Q: The target is a bacterial aminoglycoside N(6')-acetyltransferase type 1: MTTIRPIAPTDRAEWLRMRLALWPGEADAHKPDIDLFFAGENALLEQIWVAEEGDGENLVGFIELALRPYAEGCEASPVPFIEGWYVDEAHRQRGVGAQLVAAAEHWAREAGYQEMGSDTESFNALSITAHQALGFEVVEEITCFRKAL

The starting binder is an antibody Fv: VH: EVQLQESGPSLVKPSQTLSLTCSVTGDSLTRLAWSWIRKFPGNKLEYMGYISHNGDTYYHPSLKSRISITRDTSKNQYYLQLNSVTTEDTATYYCARFPLEYWGQGTSVTVSS VL: DIVLTQSPATLSVTPGDSVSLSCRASQSVFFYLHWYQQKSHESPRLLIKYTSALESGIPSRFSGSGSGTDFTLSINSVETEDFGMYFCQQSEEKPRTFGGGTKLEIK

Here is the predicted structure of the unmutated complex.
């Protein structure tokens, strides 16, 4: 049985594991965001929901909700925005992802917001399809440039 | 740290308007939602309504004809007006921020002649 | 409106006892059920959010469980500072509503 709940400090190790699965890289690159969130000092992240399986503290997914000052294609400022959305591969297609989004949406509606943003890479067809299945609409496509100085 | 503090009269006559102020420090009214809740004699709590980050409001249906929640973002204050009060509006009034983890100390209001 | 019915209305216990307080909703609120404590002359204090998530700074002797329409607040080994009123509140739909409260008092 999968339970959706707010993240707790005891979830730190599992949250790090899942973040690394979603955004591969060094664990030290993620730890500052995690530390700041539990200290109540993360400037971006507002609410994090986790999917727990059974009573054993095994997490199988998470969603990170932020209040961004601005998001392309959104009217609100600030605007609730999904920064991260992840479900362990073995638990996909069991509705866990939808339950995580539903919790984030409920929080946003209760905080007084009437829209929520998200983004994904333009080549990520699976992510685009998953968002649309949950009622998101593609409202903007952007090209990003970088110049080394 | 987020802090809320109610202020206003402790005594209001029937048929008059109750006006309360909530002063907020440690957060901006342009984030989240800002609520008024009241507790009647006998310990019944009622969620009266809120003003959201953009100034939109929600009101409990039973109060909709008489309630107004407004704000002044430059003062970081939001306000309750309750028109045409009766003795049944006697209560302790609280301001609170969504998701109701921060509450003011409450202000006791008696409606009587 | 979703009606929340709390029982018992009053619970008399000796410090050290473990207790459970019930909240029943008139329709499913899923897991959007929260618990507050209010001591005399104080503001309500959030204890448990979303059925089972302990609010920061709340002692671990408090716990919450349930789903849908039936919810429980549990206090393991009641301490003297725990006496007071306890309210449940739902946020599944508007208007947000509170239960009638349970008074926890010393026997």
């Amino acid at each position: 049985m999968t339970t959706i709940r707010p993240i707790a400090p005891t979830d730190r190790a599992e949250w790090l594991r899942m973040r690394l699965a979603l955004w591969p890289g060094e664990a030290d690159a993620h730890k500052p965001d995690i530390d700041l969130f539990f200290a109540g000092e993360n400037a971006l992240l507002e609410q994090i929901w986790v999917a727990e399986e059974g009573d054993g503290e095994n997490l199988v997914g998470f969603i990170e909700l932020a209040l961004r000052p601005y998001a392309e294609g959104c009217e609100a400022s600030p605007v609730p925005f999904i920064e991260g959305w992840y479900v362990d591969e073995a638990h996909r297609q069991r509705g866990v992802g939808a339950q995580l989004v539903a919790a984030a949406e409920h929080w946003a509606r209760e905080a007084g917001y009437q829209e929520m943003g998200s983004d994904t890479e333009s080549f990520n067809a699976l992510s685009i399809t998953a968002h649309q299945a949950l009622g998101f609409e593609v409202v903007e496509e952007i090209t990003c440039f970088r110049k080394a100085l | 740290e987020v802090q809320l503090q109610e202020s206003g009269p402790s005594l209001v006559k029937p048929s008059q308007t109750l006006s309360l102020t909530c002063s907020v420090t440690g957060d901006s009214l342009t984030r989240l939602a800002w609520s008024w809740i009241r507790k009647f004699p006998g310990n019944k709590l009622e969620y009266m309504g809120y003003i959201s980050h953009n100034g939109d409001t929600y009101y409990h249906p039973s109060l909709k004809s008489r309630i107004s929640i407004t704000r002044d973002t430059s003062k970081n204050q939001y306000y309750l007006q309750l028109n045409s009060v009766t003795t049944e509006d006697t209560a302790t009034y609280y301001c609170a921020r969504f998701p109701l983890e921060y509450w003011g100390q409450g202000t006791s209001v008696t409606v009587s002649s | 409106d979703i009606v929340l019915t709390q029982s018992p209305a009053t619970l008399s216990v000796t410090p050290g006892d473990s207790v459970s307080l019930s909240c029943r909703a008139s329709q499913s609120v899923f897991f959007y059920l929260h618990w507050y404590q209010q001591k005399s002359h104080e503001s309500p204090r959030l204890l448990i959010k979303y059925t089972s998530a302990l609010e920061s700074g709340i002692p671990s002797r408090f716990s919450g469980s349930g789903s849908g329409t039936d919810f429980t607040l549990s206090i393991n080994s009641v301490e003297t500072e725990d006496f007071g009123m306890y309210f449940c509140q739902q946020s599944e739909e508007k208007p947000r509503t509170f239960g009638g409260g349970t008074k926890l008092e010393i026997k």

Where do they meet?

A: Mainly at a target helix bearing H106, W107, E110 and A111, and the following loop with G112 and Y113. The heavy chain also reaches target E46 and L67, while the light chain covers target I4, P6 and W49. Numbering runs sequentially along each chain, not by an antibody scheme. All structures and outcomes here are predictions, not measurements, and real binding may differ.

Q: With the starting design as the parent, what do light Y50L and K94I do?

A: The mutant is a far poorer predicted binder. In the parent, light Y50 in CDR-L2 rests against target P6 and W49, while light K94 in CDR-L3 only grazes target E110. The mutant has no reliable placement. Leucine may be a poor replacement for a flat ring against proline and tryptophan, but either substitution could be responsible.

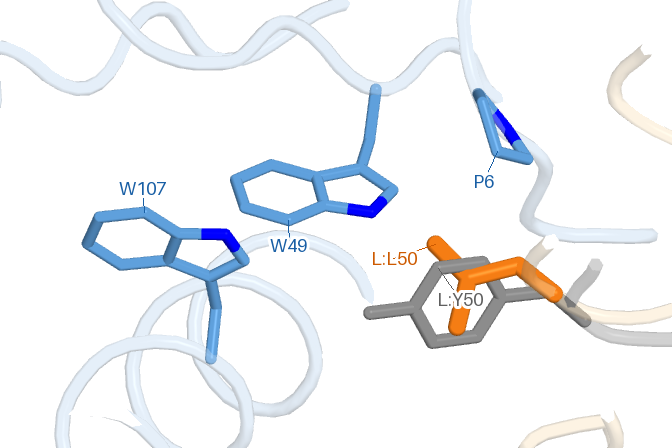
Light Y50L near target P6, W49 and W107, with the old side chain gray, the new one orange and target residues blue. Dashes in these pictures mark polar contacts in a single prediction; a bond that most other predictions lack is treated as absent in the text.

Q: What about light Y32F with S91G?

A: The calculation strongly disfavors them. Light Y32 in CDR-L1 lies against target H106, and the backbone of light S91 in CDR-L3 hydrogen-bonds to the same histidine. The mutant's contacts are uncertain. Both ring and backbone remain, so the cost may come from the missing hydroxyls or from glycine loosening the loop.

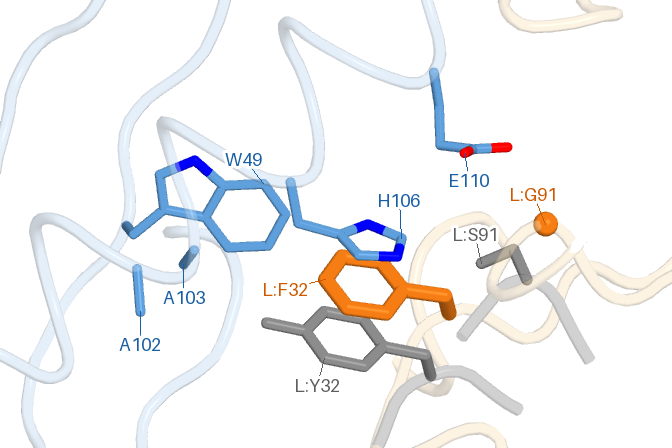
Light Y32F and S91G with target W49, H106 and E110.

Q: And heavy A33I alone?

A: It gives a far poorer predicted binder. Heavy A33 in CDR-H1 nestles against target A111, close enough for their backbones to hydrogen-bond. With isoleucine, no dependable complex emerges. A bulky, branched side chain probably cannot fit where the main chains approach so closely.

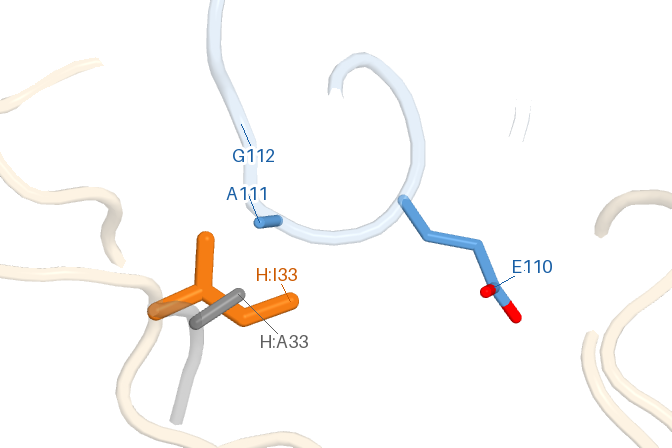
Heavy A33I beside target E110, A111 and G112.

Q: How do heavy L32F and H53F fare?

A: They are disfavored by the calculation. Heavy L32 in CDR-H1 contacts target W107, and heavy H53 in CDR-H2 contacts target Y113. Phenylalanine can suit aromatic neighbors, yet this mutant cannot be placed with confidence. Added bulk at either position may be the difficulty.

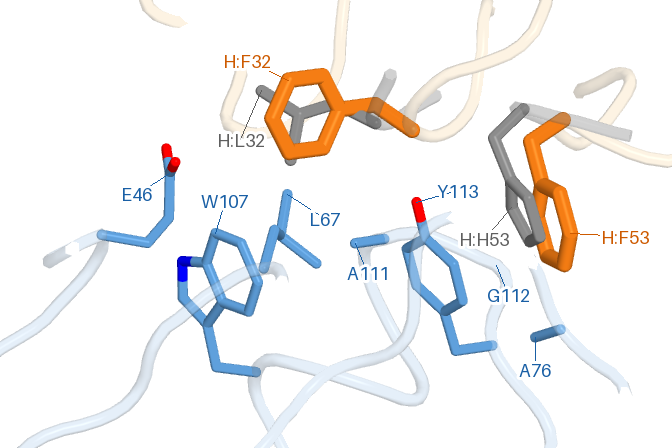
Heavy L32F and H53F among target L67, W107 and Y113.

Q: What does heavy T30P do?

A: This mutant is a poorer predicted binder. Heavy T30 in CDR-H1 just brushes target P78 and Y113, and proline does the same, so the contacts do not explain the result. Proline might constrain this loop unhelpfully.

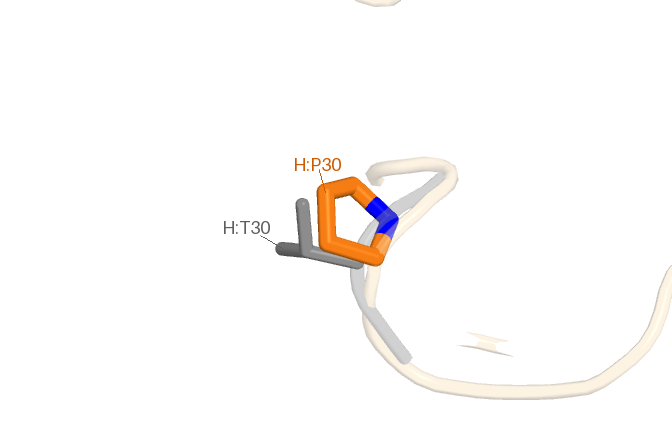
Heavy T30P, with no target residue near enough to be drawn.

Q: What happens with heavy H53I and F98Q?

A: The pair is strongly disfavored. Heavy H53 meets target Y113, while heavy F98 in CDR-H3 spreads across target W107, E110 and A111. The mutant's position is unresolved. Polar, flexible glutamine plausibly covers the helix less well than a phenyl ring, though the isoleucine may contribute too.

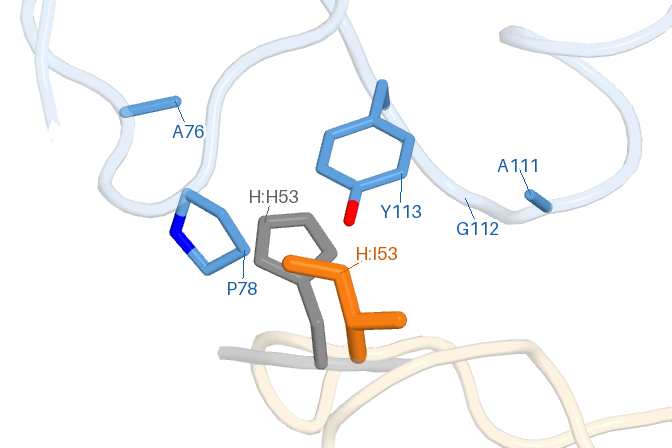
Heavy H53I near target P78, G112 and Y113.

Q: And heavy T30I with L32N?

A: The result is a far poorer predicted binder, with no trustworthy arrangement on the target. Heavy T30 is peripheral, whereas heavy L32 offers a nonpolar surface to target W107. Asparagine there would put a water-loving amide against the indole, a likely cost that this pairing does not isolate.

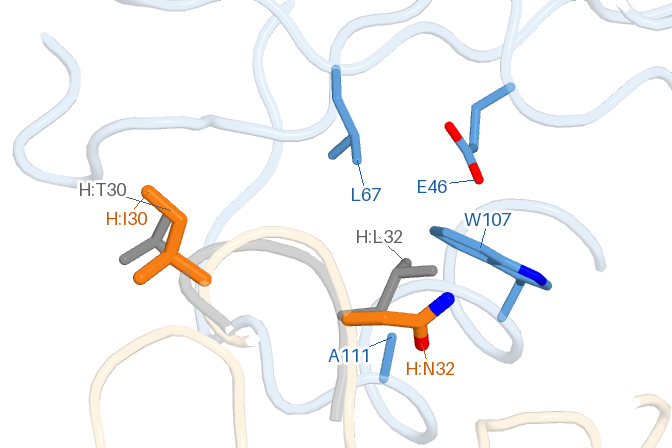
Heavy L32N and T30I with target E46, L67 and W107.

Q: What comes of heavy H53P?

A: It makes a better predicted binder, which becomes the parent. Histidine contacts target Y113, while proline fits against both G112 and Y113 of the target. Neighboring heavy N54 gains a hydrogen bond to target Q114, although light R96 loses its hydrogen bond to the backbone of target E110. The compact, rigid ring may shape CDR-H2 to match the target loop.

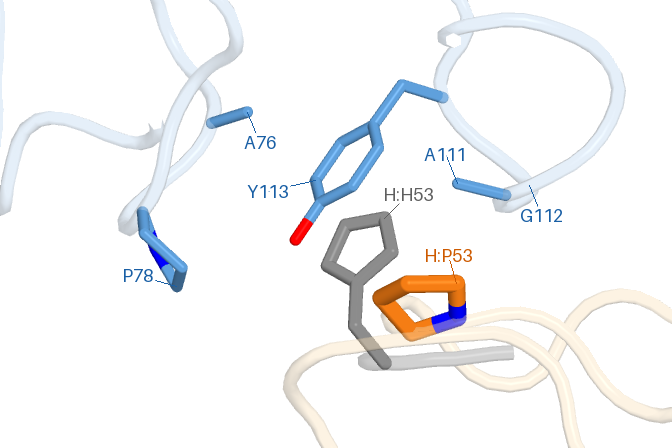
Heavy H53P near target P78, G112 and Y113.

Q: On that parent, what do heavy R31F and Y50W do?

A: The calculation disfavors them by a wide margin. Heavy R31 in CDR-H1 forms a salt bridge with target E46 and a backbone hydrogen bond to target Y113. Heavy Y50 in CDR-H2 hardly reaches target R109. The new contacts cannot be read reliably, but phenylalanine cannot pair with a carboxylate, and tryptophan may crowd its surroundings.

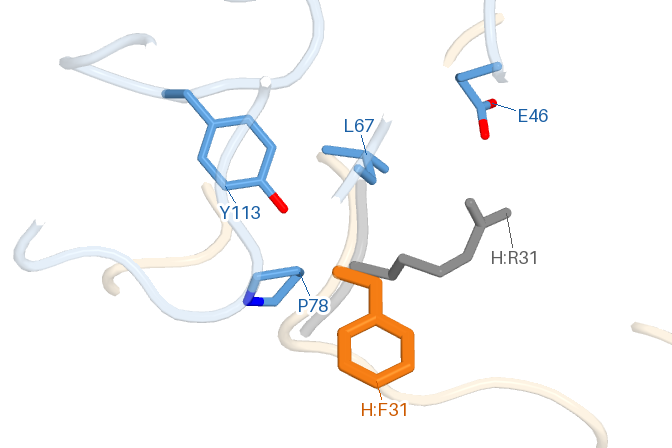
Heavy R31F with target E46, L67 and Y113.

Q: How about heavy T30I with A33S?

A: That mutant is a poorer predicted binder. Isoleucine, like threonine, only skims target P78 and Y113. Serine hydrogen-bonds to the backbone of target A111, replacing alanine's snug contact and backbone-to-backbone bond. Light R96 regains its bond to the target E110 backbone, which is not enough to compensate. Together with heavy A33I, this suggests that the position suits something both small and nonpolar.

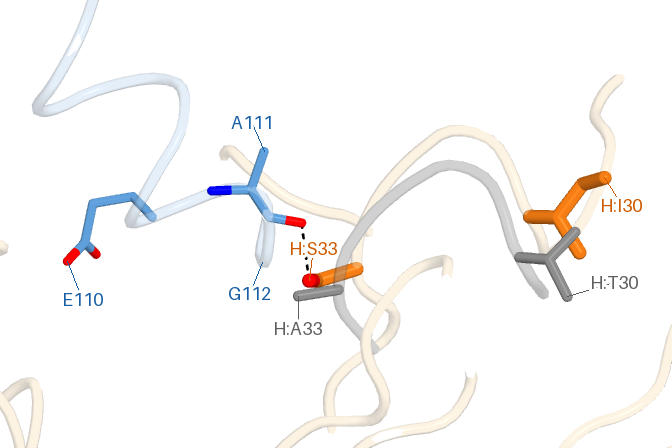
Heavy A33S and T30I with target E110, A111 and G112.

Q: What is the effect of light Y32L and S52Q?

A: Together they are heavily disfavored, and the binding geometry becomes uncertain. Light Y32 leans on target H106, while light S52 in CDR-L2 has no consistent partner. Losing the aromatic ring beside the histidine seems the likelier cause, though the glutamine is not ruled out.

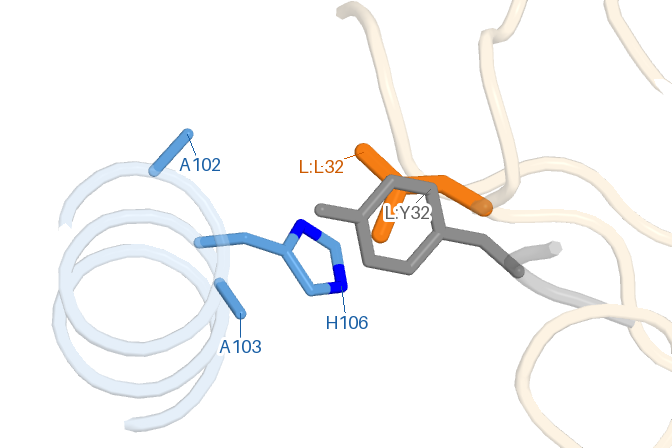
Light Y32L beside target A102, A103 and H106.

Q: And light F31M with R96K?

A: The calculation favors this mutant, so both substitutions join heavy H53P in the parent. By this stage light F31 in CDR-L1 contacts only target I4, whereas methionine reaches target I4, W49 and A103. In CDR-L3, lysine keeps arginine's salt bridge with target E110. A flexible side chain may follow the nonpolar patch better than a rigid ring, but the credit belongs to the pair.

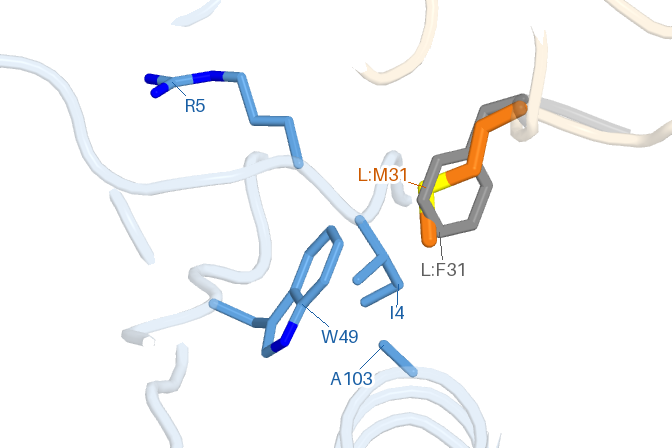
Light F31M among target I4, W49 and A103.

Q: What do heavy L32A and F98S give?

A: A far poorer predicted binder, with no settled placement. Heavy L32 and F98 both touch target W107, and the phenylalanine also covers target E110 and A111. Shrinking both probably strips away much of the nonpolar surface that meets this helix.

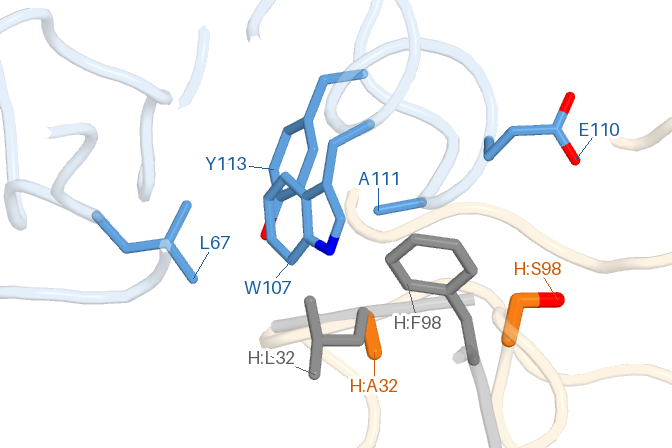
Heavy F98S and L32A with target W107, E110 and A111.

Q: How does heavy E101K with light A53S fare?

A: It is a better predicted binder and becomes the parent. Heavy position 101 in CDR-H3 makes no persistent target contact as either glutamate or lysine. Light position 53 in CDR-L2 sits against target P6 before and after. Elsewhere, light S91 gains a hydrogen bond to target E110. The local contacts do not explain the gain, which could be an indirect effect of the charge reversal or the added hydroxyl.

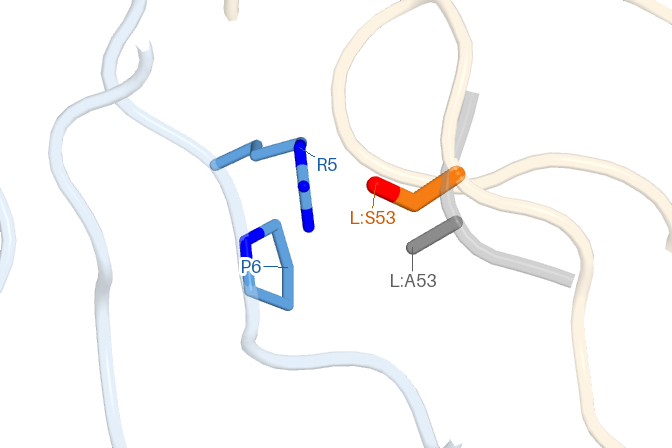
Light A53S beside target R5 and P6.

Q: What about heavy S52G and F98Y?

A: This mutant is disfavored by the calculation. Heavy S52 in CDR-H2 touches target G112 and hydrogen-bonds to its backbone, and glycine keeps neither interaction. Tyrosine retains phenylalanine's contacts with target W107, E110 and A111, but light S91 loses its bond to target E110. The lost hydrogen bonds may explain the decline, though the two substitutions' effects cannot be separated.

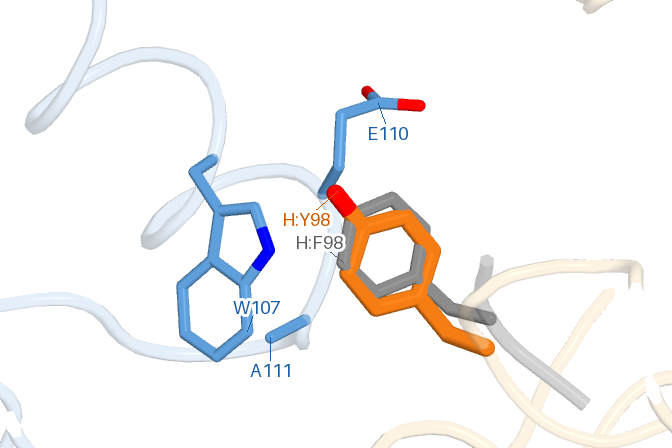
Heavy F98Y with target W107, E110 and A111.

Q: Which design comes out best overall?

A: The one carrying heavy H53P and E101K with light F31M, A53S and R96K. It is a far better predicted binder than the start, with a confidently modelled interface.

Its sequence is: VH: EVQLQESGPSLVKPSQTLSLTCSVTGDSLTRLAWSWIRKFPGNKLEYMGYISPNGDTYYHPSLKSRISITRDTSKNQYYLQLNSVTTEDTATYYCARFPLKYWGQGTSVTVSS VL: DIVLTQSPATLSVTPGDSVSLSCRASQSVFMYLHWYQQKSHESPRLLIKYTSSLESGIPSRFSGSGSGTDFTLSINSVETEDFGMYFCQQSEEKPKTFGGGTKLEIK

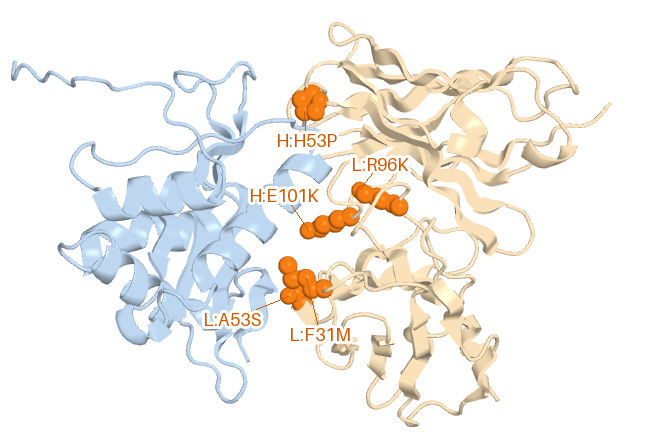
The whole final complex, with the target pale blue, the binder pale orange and side chains that differ from the start as orange spheres.

Q: So what does this target want from a binder?

A: The predictions favor nonpolar cover around target W107 from heavy L32 and F98, with small heavy A33 allowing a close backbone approach to target A111. Along target G112 to Q114, they favor proline at heavy 53 between the hydrogen-bonding heavy S52 and N54. Positive side chains at heavy 31 and light 96 pair with target E46 and E110, respectively.

The favored light chain holds target H106 with its Y32 ring and S91 backbone. It covers target I4, P6 and W49 with flexible, nonpolar light M31, aromatic light Y50 and small light S53.

The clearest things to avoid are bulk at heavy 33 and proline at heavy 30, each disfavored alone. With less certainty, because the substitutions come in pairs, the predictions also argue against shrinking the residues around target W107 or making them polar, replacing the light chain's contacting tyrosines, removing the charge at heavy 31, and putting glycine at heavy 52 or light 91.